# Fitting a nanobody to a sheet and its edge

A β-sheet poses two chemical problems for a binder. Its face presents side chains that must be covered without stranding polar groups away from water, while an exposed edge offers backbone groups that need well-aligned hydrogen-bond partners. The target here was the C-terminal domain of a Dorea beta-galactosidase, and the binder was a nanobody (VHH). All structures and effects on binding were computed, so they are plausible estimates rather than measurements.

Target sequence: MVSPQHGHFYAYERTLGNEKLVVACNFTNKEVPCELFEENKGEELITNYKNHVGGILQPYETRVILYK

Starting nanobody: DVQLVESGGGLVQPGGSLRLSCAASGRTFSDDIMGWFRQAPGKEREFVVAIDSDDITFDAVSLEGRFTISRDNAKNTVYLQINSLRPEDTAVYYCASGSPEGLPGLLFPEAWDYWGQGTLVTVSS

A model of the two together, with the target as the first chain:
Amino acid sequence: MVSPQHGHFYAYERTLGNEKLVVACNFTNKEVPCELFEENKGEELITNYKNHVGGILQPYETRVILYK
Amino acid sequence: DVQLVESGGGLVQPGGSLRLSCAASGRTFSDDIMGWFRQAPGKEREFVVAIDSDDITFDAVSLEGRFTISRDNAKNTVYLQINSLRPEDTAVYYCASGSPEGLPGLLFPEAWDYWGQGTLVTVSS
Repeated sequence: MVSPQHGHFYAYERTLGNEKLVVACNFTNKEVPCELFEENKGEELITNYKNHVGGILQPYETRVILYK
Repeated sequence: DVQLVESGGGLVQPGGSLRLSCAASGRTFSDDIMGWFRQAPGKEREFVVAIDSDDITFDAVSLEGRFTISRDNAKNTVYLQINSLRPEDTAVYYCASGSPEGLPGLLFPEAWDYWGQGTLVTVSS
């Protein structure tokens, strides 16, 4: 599990058998750099944004991606 | 006593629509994250959709936007609009509430503090 950062950014991963879940949440009103996700891979399970920008989390963006 | 009570389930035809309600009582849930889960026979309870106190919604991507959550804080009630119903949507639908600190774990039932009894939705095949 990646160490969470209180008040600004929270991220972790969780292994489910041969699959890995990666979760990151931006709790700020600013763009936050985030290199935790392999773009164009995995299955996005949850979103609160229609469009993503690689390498960052947009304000208050949550991404939940399952890698198999 | 805190209660979440779902209603609005029933038998529907494929392609139809249904609106579920979740009436909360015993406390005000306006600061909570509210959400819906479902459980088909023989399967694990799965996340459907959630809404936070600022009305930001969190959607399960596999459900293709067919499930829309809304809340009415004046009525202490949360709704689930289900469109384009398919036989695989047959399940017991559960309303849940949790604290904002649980947002990172919203996929997992254990992150949620209160649960309703569930309402059955059956989509004819």

Numbering runs sequentially along each chain and follows no antibody scheme. In the starting model, the binder's CDR2 loop and nearby framework lay along target residues E44 to N48, while its CDR3 loop reached target Y10, Y12, R14, L21, C25, F27 and I46. Each mutant carried one substitution and was compared with the parent sequence, meaning the best design up to that point.

## 1. G to I at position 105

Binder G105, in CDR3, only grazed target Y12. The binding outlook for isoleucine here was predicted to be negative.

The mutant could not be placed reliably on the target. A side chain that branches close to the backbone may have strained the loop.

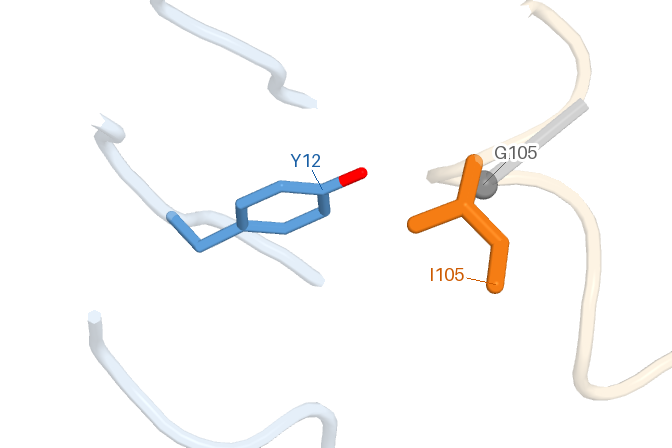
G to I at position 105 near target Y12, with the old residue gray, the new side chain orange and the target blue. Here and below, any dashes link polar atoms that lie close in one sampled model; some don't hold up in repeat predictions, and the text doesn't count them.

## 2. P to W at position 104

Binder P104 rested against target Y10, C25 and F27, and its backbone hydrogen-bonded to Y12. Modelled against the target, the tryptophan mutant showed a loss in affinity.

No dependable binding geometry emerged. Proline is compact and restricts the backbone, and tryptophan probably sacrificed both advantages.

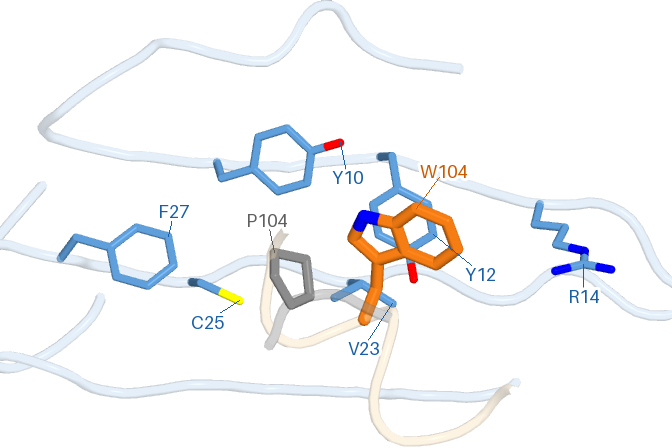
P to W at position 104, overlaid on the parent's pose, with target Y10, Y12, C25 and F27.

## 3. F to L at position 58

Binder F58, in CDR2, lay against target N48 and T62. The thing to know about leucine here is that it weakened the predicted interaction.

The resulting complex was too uncertain to read. Since leucine is also hydrophobic, the ring's flat shape or reach may have mattered.

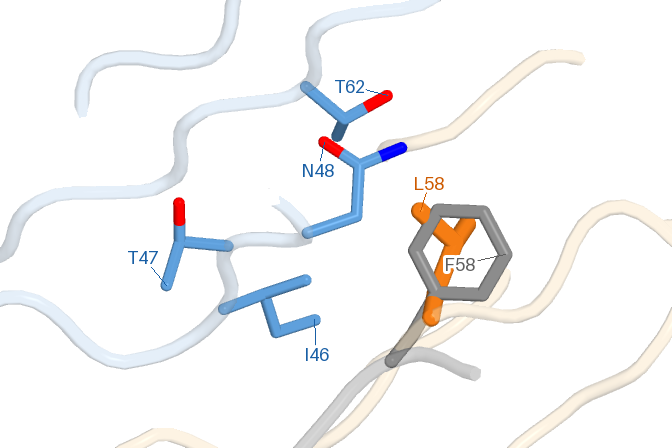
F to L at position 58, with target I46, T47, N48 and T62.

## 4. F to T at position 58

Threonine next replaced the binder ring that covered target N48 and T62. The prediction marked this substitution as affinity-reducing.

Again no trustworthy placement was found. Although threonine can hydrogen-bond with such polar neighbors, that apparently could not make up for the lost aromatic surface.

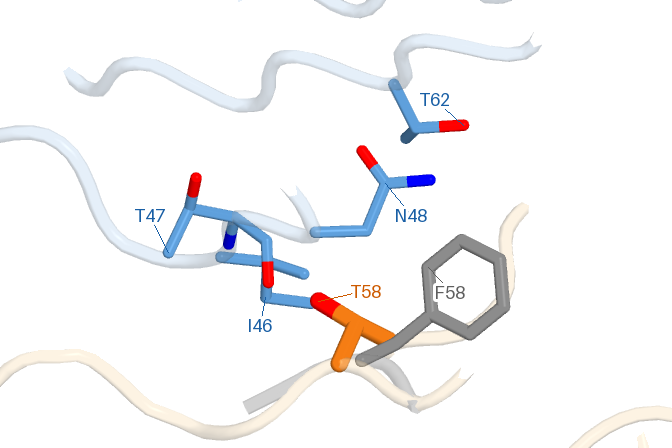
F to T at position 58, overlaid on the parent's pose, with target N48 and T62.

## 5. D to R at position 59

Binder D59, in CDR2, shared a backbone-to-backbone hydrogen bond with target T47. After the change to arginine, the binder was expected to hold the target more loosely than the parent sequence did.

Its position on the target became uncertain. The backbone bond needed no particular side chain, but the new positive charge may have been repelled by nearby target K50.

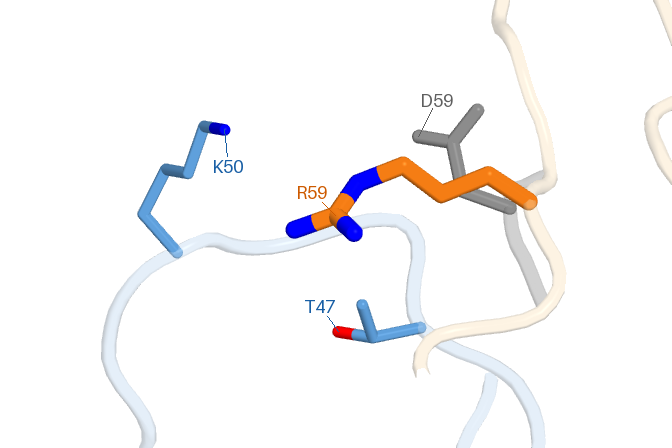
D to R at position 59, overlaid on the parent's pose, with target T47 and K50.

## 6. L to E at position 106

Binder L106, in CDR3, made a hydrophobic contact with target I46. With glutamate, the computed outlook for binding was unfavorable.

No convincing complex formed in the model. A carboxylate pressed against isoleucine would presumably lose water without gaining a polar partner.

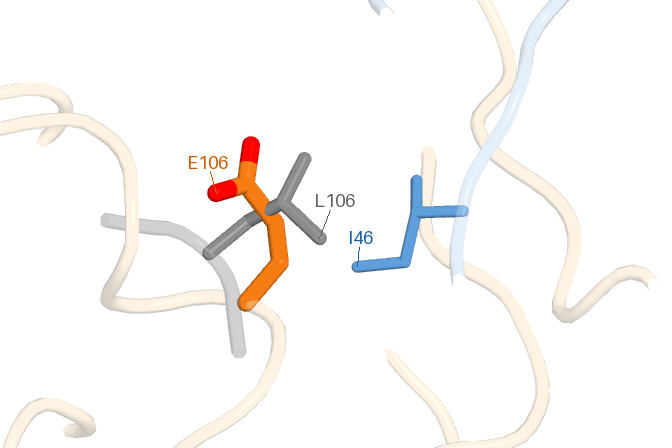
L to E at position 106, with target I46.

## 7. F to L at position 108

Binder F108, in CDR3, leaned on target R14 and L21. Assessed against the target, the leucine mutant lost predicted affinity.

Its contacts could not be assigned with confidence. An aromatic face can lie along an arginine while also touching a leucine, a double role that the smaller side chain probably filled poorly.

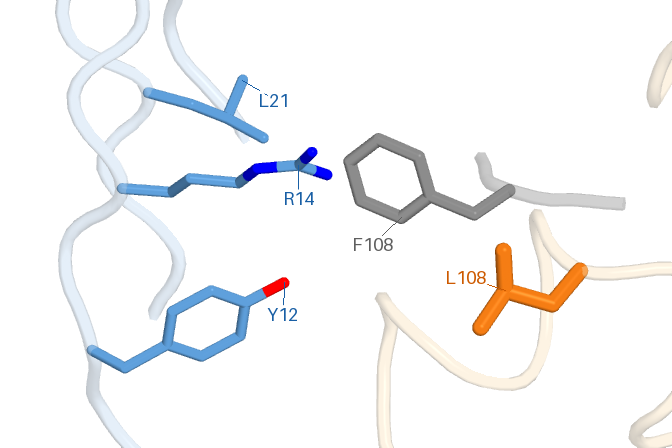
F to L at position 108, with target Y12, R14 and L21.

## 8. G to R at position 105

The parent sequence was still the starting design, in which G105 lightly brushed target Y12. Arginine here strengthened the modelled interaction, and this mutant became the parent sequence.

R105 also made only glancing contact with Y12, so the contacts did not explain the gain. Being unbranched near the backbone, arginine may have suited the loop better than isoleucine had.

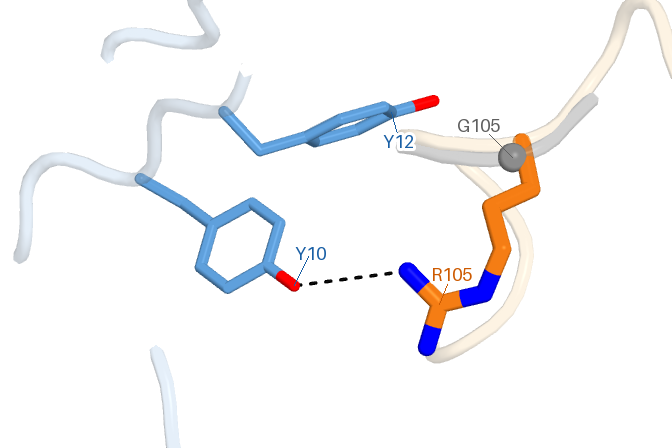
G to R at position 105, with target Y10 and Y12.

## 9. L to I at position 103

Binder L103, in CDR3, sat against F27 in a target loop. The change to isoleucine was computed to be affinity-enhancing and was carried forward with R105.

I103 kept the F27 contact, and binder R105 now settled against target Y12. Moving the branch point preserved hydrophobicity and may have adjusted how the loop was seated.

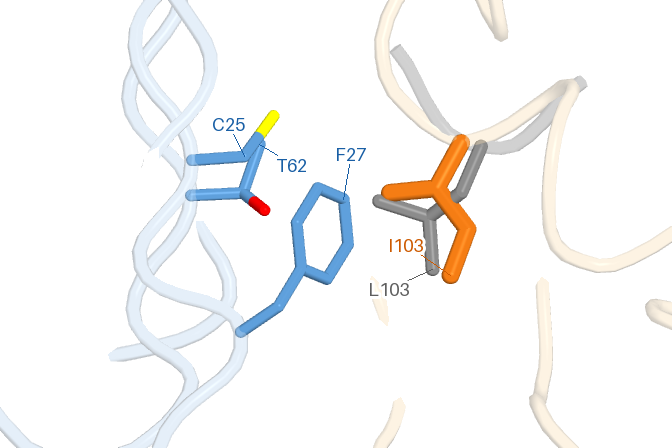
L to I at position 103, with target C25, F27 and T62.

## 10. D to W at position 59

Binder D59 still engaged target T47 through its backbone alone. With tryptophan, the binder was predicted to hold on far more tightly than the parent sequence, and W59 joined I103 and R105 in the new parent.

W59 kept the backbone bond and spread over target T47, N48, Y49 and K50. Elsewhere, binder L106 regained a contact with target I46 that had lapsed, while R105 eased off target Y12. The broad, neutral indole probably supplied packing that aspartate lacked, without bringing a positive charge toward K50 as arginine had.

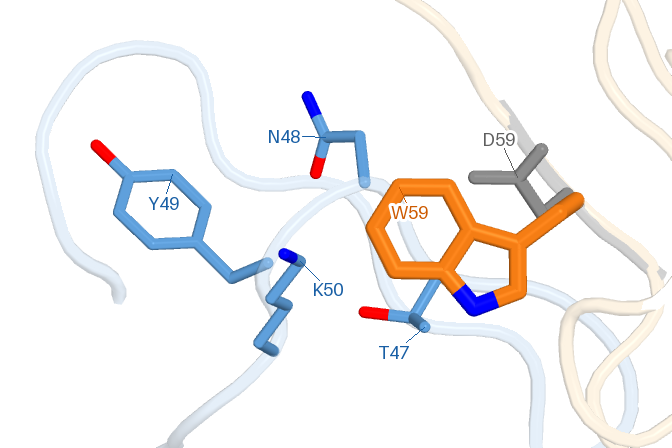
D to W at position 59, with target T47, N48, Y49 and K50.

## 11. P to L at position 100

Binder P100, in CDR3, had no consistent contact with the target. The predicted binding outlook for leucine was neutral, and the parent sequence was retained.

L100 found no lasting partner either, suggesting that this position contributed little to the interface.

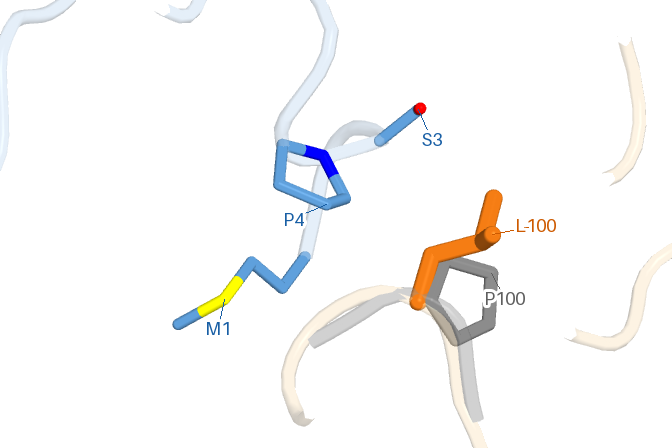
P to L at position 100, with target M1, S3 and P4.

## 12. I to Q at position 56

Binder I56, in CDR2, touched target N48. Modelled against the target, the glutamine mutant showed essentially no change in affinity and was not kept.

Q56 stayed against N48 and added a hydrogen bond to it, while binder V61 lost contact with target T47. A new hydrogen bond often just replaces bonds to water, which may explain the even trade.

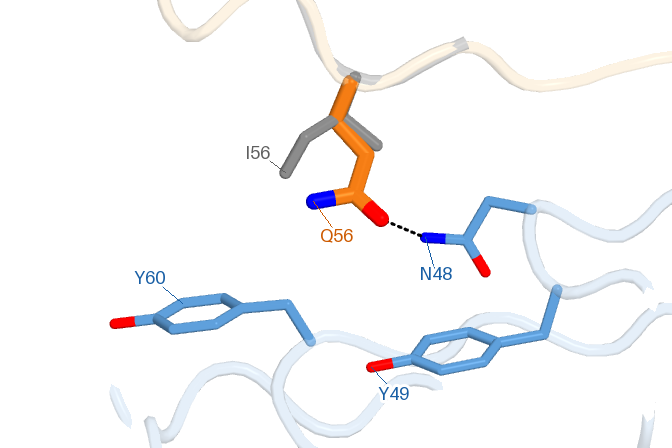
I to Q at position 56, with target N48, Y49 and Y60.

## 13. P to W at position 104

In the current parent sequence, P104 still met target Y10, C25 and F27, with a backbone hydrogen bond to Y12. In this background, tryptophan greatly weakened the predicted interaction.

W104 lay against Y12 alone, having lost the hydrogen bond and proline's other partners. The indole was probably too large for the space that proline had occupied.

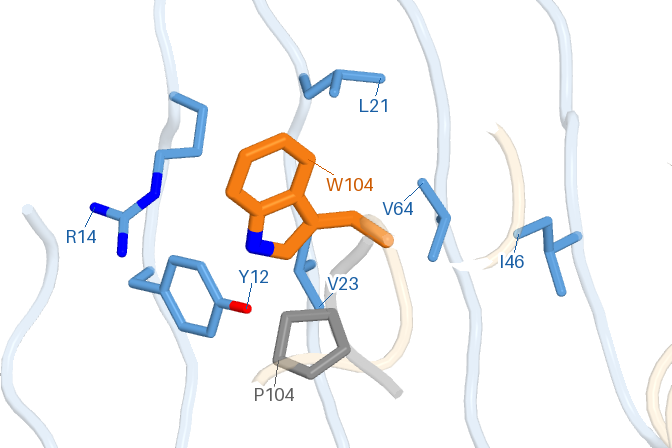
P to W at position 104, with the parent overlaid on the mutant's pose near target Y12, R14, L21 and V23.

## 14. L to K at position 106

Binder L106 rested on target I46. Lysine at this position was classed as strongly affinity-reducing in the prediction.

The mutant had no reliable placement. Both signs of charge had now fared poorly, which pointed to a need for nonpolar surface beside I46.

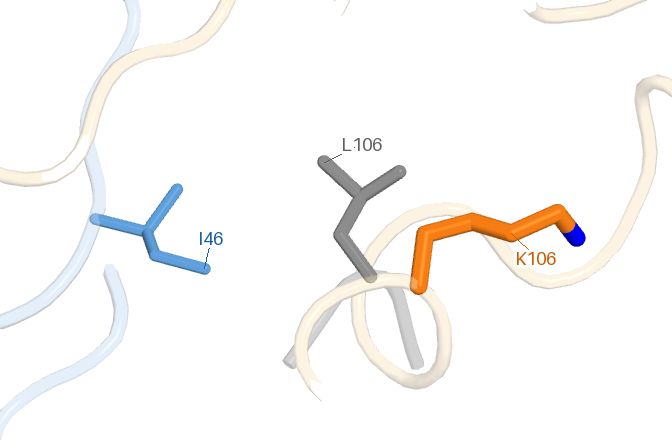
L to K at position 106, with target I46.

## 15. L to I at position 107

Binder L107, in CDR3, spanned target L21, L45 and I46. After the change to isoleucine, the binder was expected to hold on about as tightly as the parent sequence, which stayed in place.

I107 kept L45 and I46 but no longer reached L21, and binder L106 slipped off I46. The remaining hydrophobic coverage was apparently sufficient.

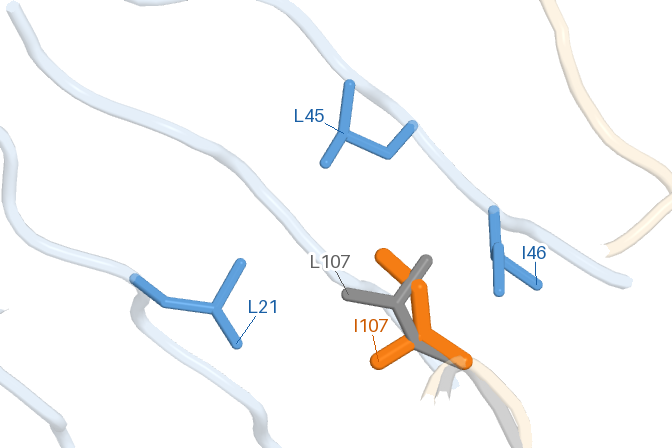
L to I at position 107, with target L21, L45 and I46.

## 16. L to G at position 106

Glycine replaced the binder leucine that adjoined target I46. The computed binding outlook was strongly negative.

G106 made no persistent contact. Binder I103 also lost target F27, and P104 lost its hydrogen bond to target Y12. These wider effects suggested that leucine helped hold CDR3 in shape, whereas flexible glycine let it drift.

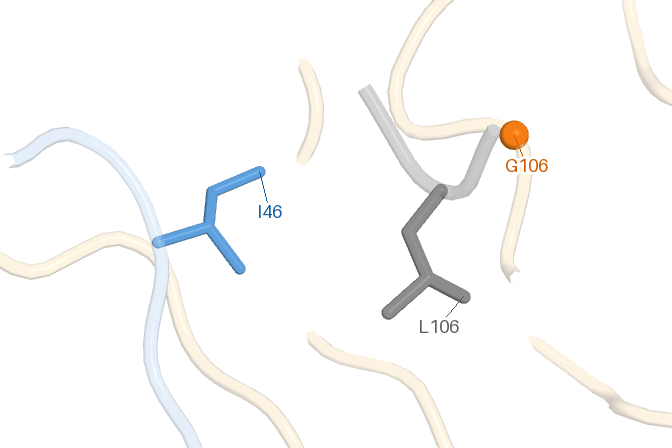
L to G at position 106, with target I46.

## 17. P to Y at position 100

Binder P100 had no regular partner on the target. The tyrosine mutant showed about the same predicted affinity as the parent sequence and was not adopted.

Y100 reached target F27, but binder L106 lost its contact with target I46. The two changes may have offset each other, or both may have been minor.

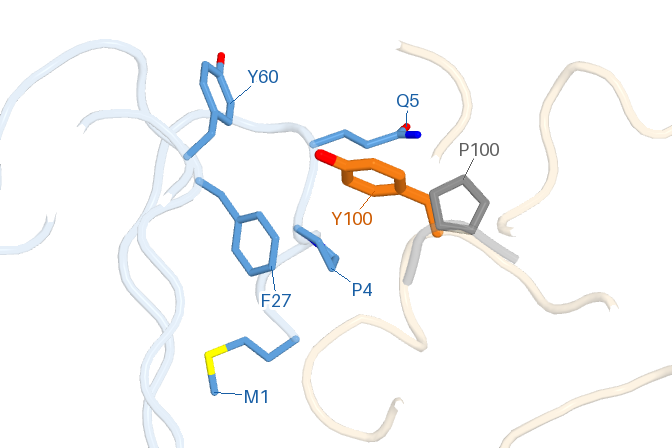
P to Y at position 100, with target P4, Q5, F27 and Y60.

## The resulting design and the target's preferences

The best design combined G to R at position 105, L to I at position 103 and D to W at position 59. Its interface was modelled with confidence, and its predicted binding was far better than that of the start.

Final nanobody: DVQLVESGGGLVQPGGSLRLSCAASGRTFSDDIMGWFRQAPGKEREFVVAIDSDDITFWAVSLEGRFTISRDNAKNTVYLQINSLRPEDTAVYYCASGSPEGIPRLLFPEAWDYWGQGTLVTVSS

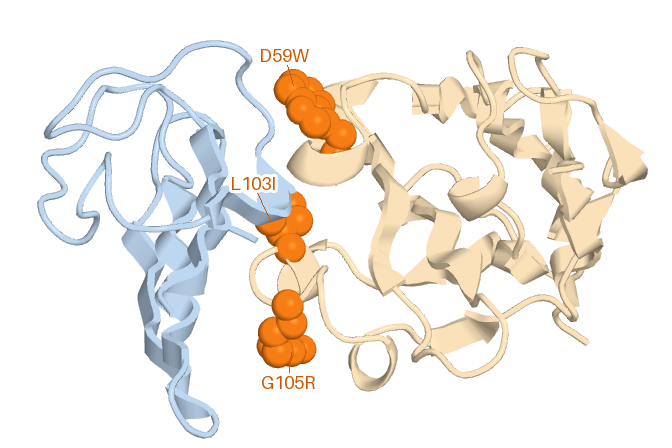
The final complex, with the target pale blue, the binder pale orange and the substituted side chains W59, I103 and R105 as orange spheres.

Along the target's E44 to K50 segment, the predictions favored backbone pairing backed by broad side chains. Binder W59 and V61 hydrogen-bonded to the backbones of target T47 and L45, and framework F47 covered target I46, although positions 47 and 61 were never varied. Tryptophan at 59 gave the largest predicted gain, and phenylalanine at 58 outperformed both leucine and threonine.

Across the sheet face, the predictions favored a well-shaped, largely hydrophobic CDR3: isoleucine at 103 against target F27, compact proline at 104, leucine at 106 beside target I46, leucine or isoleucine at 107, and an aromatic ring at 108 against target R14 and L21. Arginine was preferred at 105 for reasons that remained unclear. A starting salt bridge from binder E110 to target R14 was absent from the final model, and extra contacts at binder positions 56 and 100 brought no predicted benefit.

The changes to avoid, according to the predictions, were tryptophan at 104, isoleucine at 105, charge or glycine at 106, arginine at 59, and loss of the aromatic ring at 58 or 108.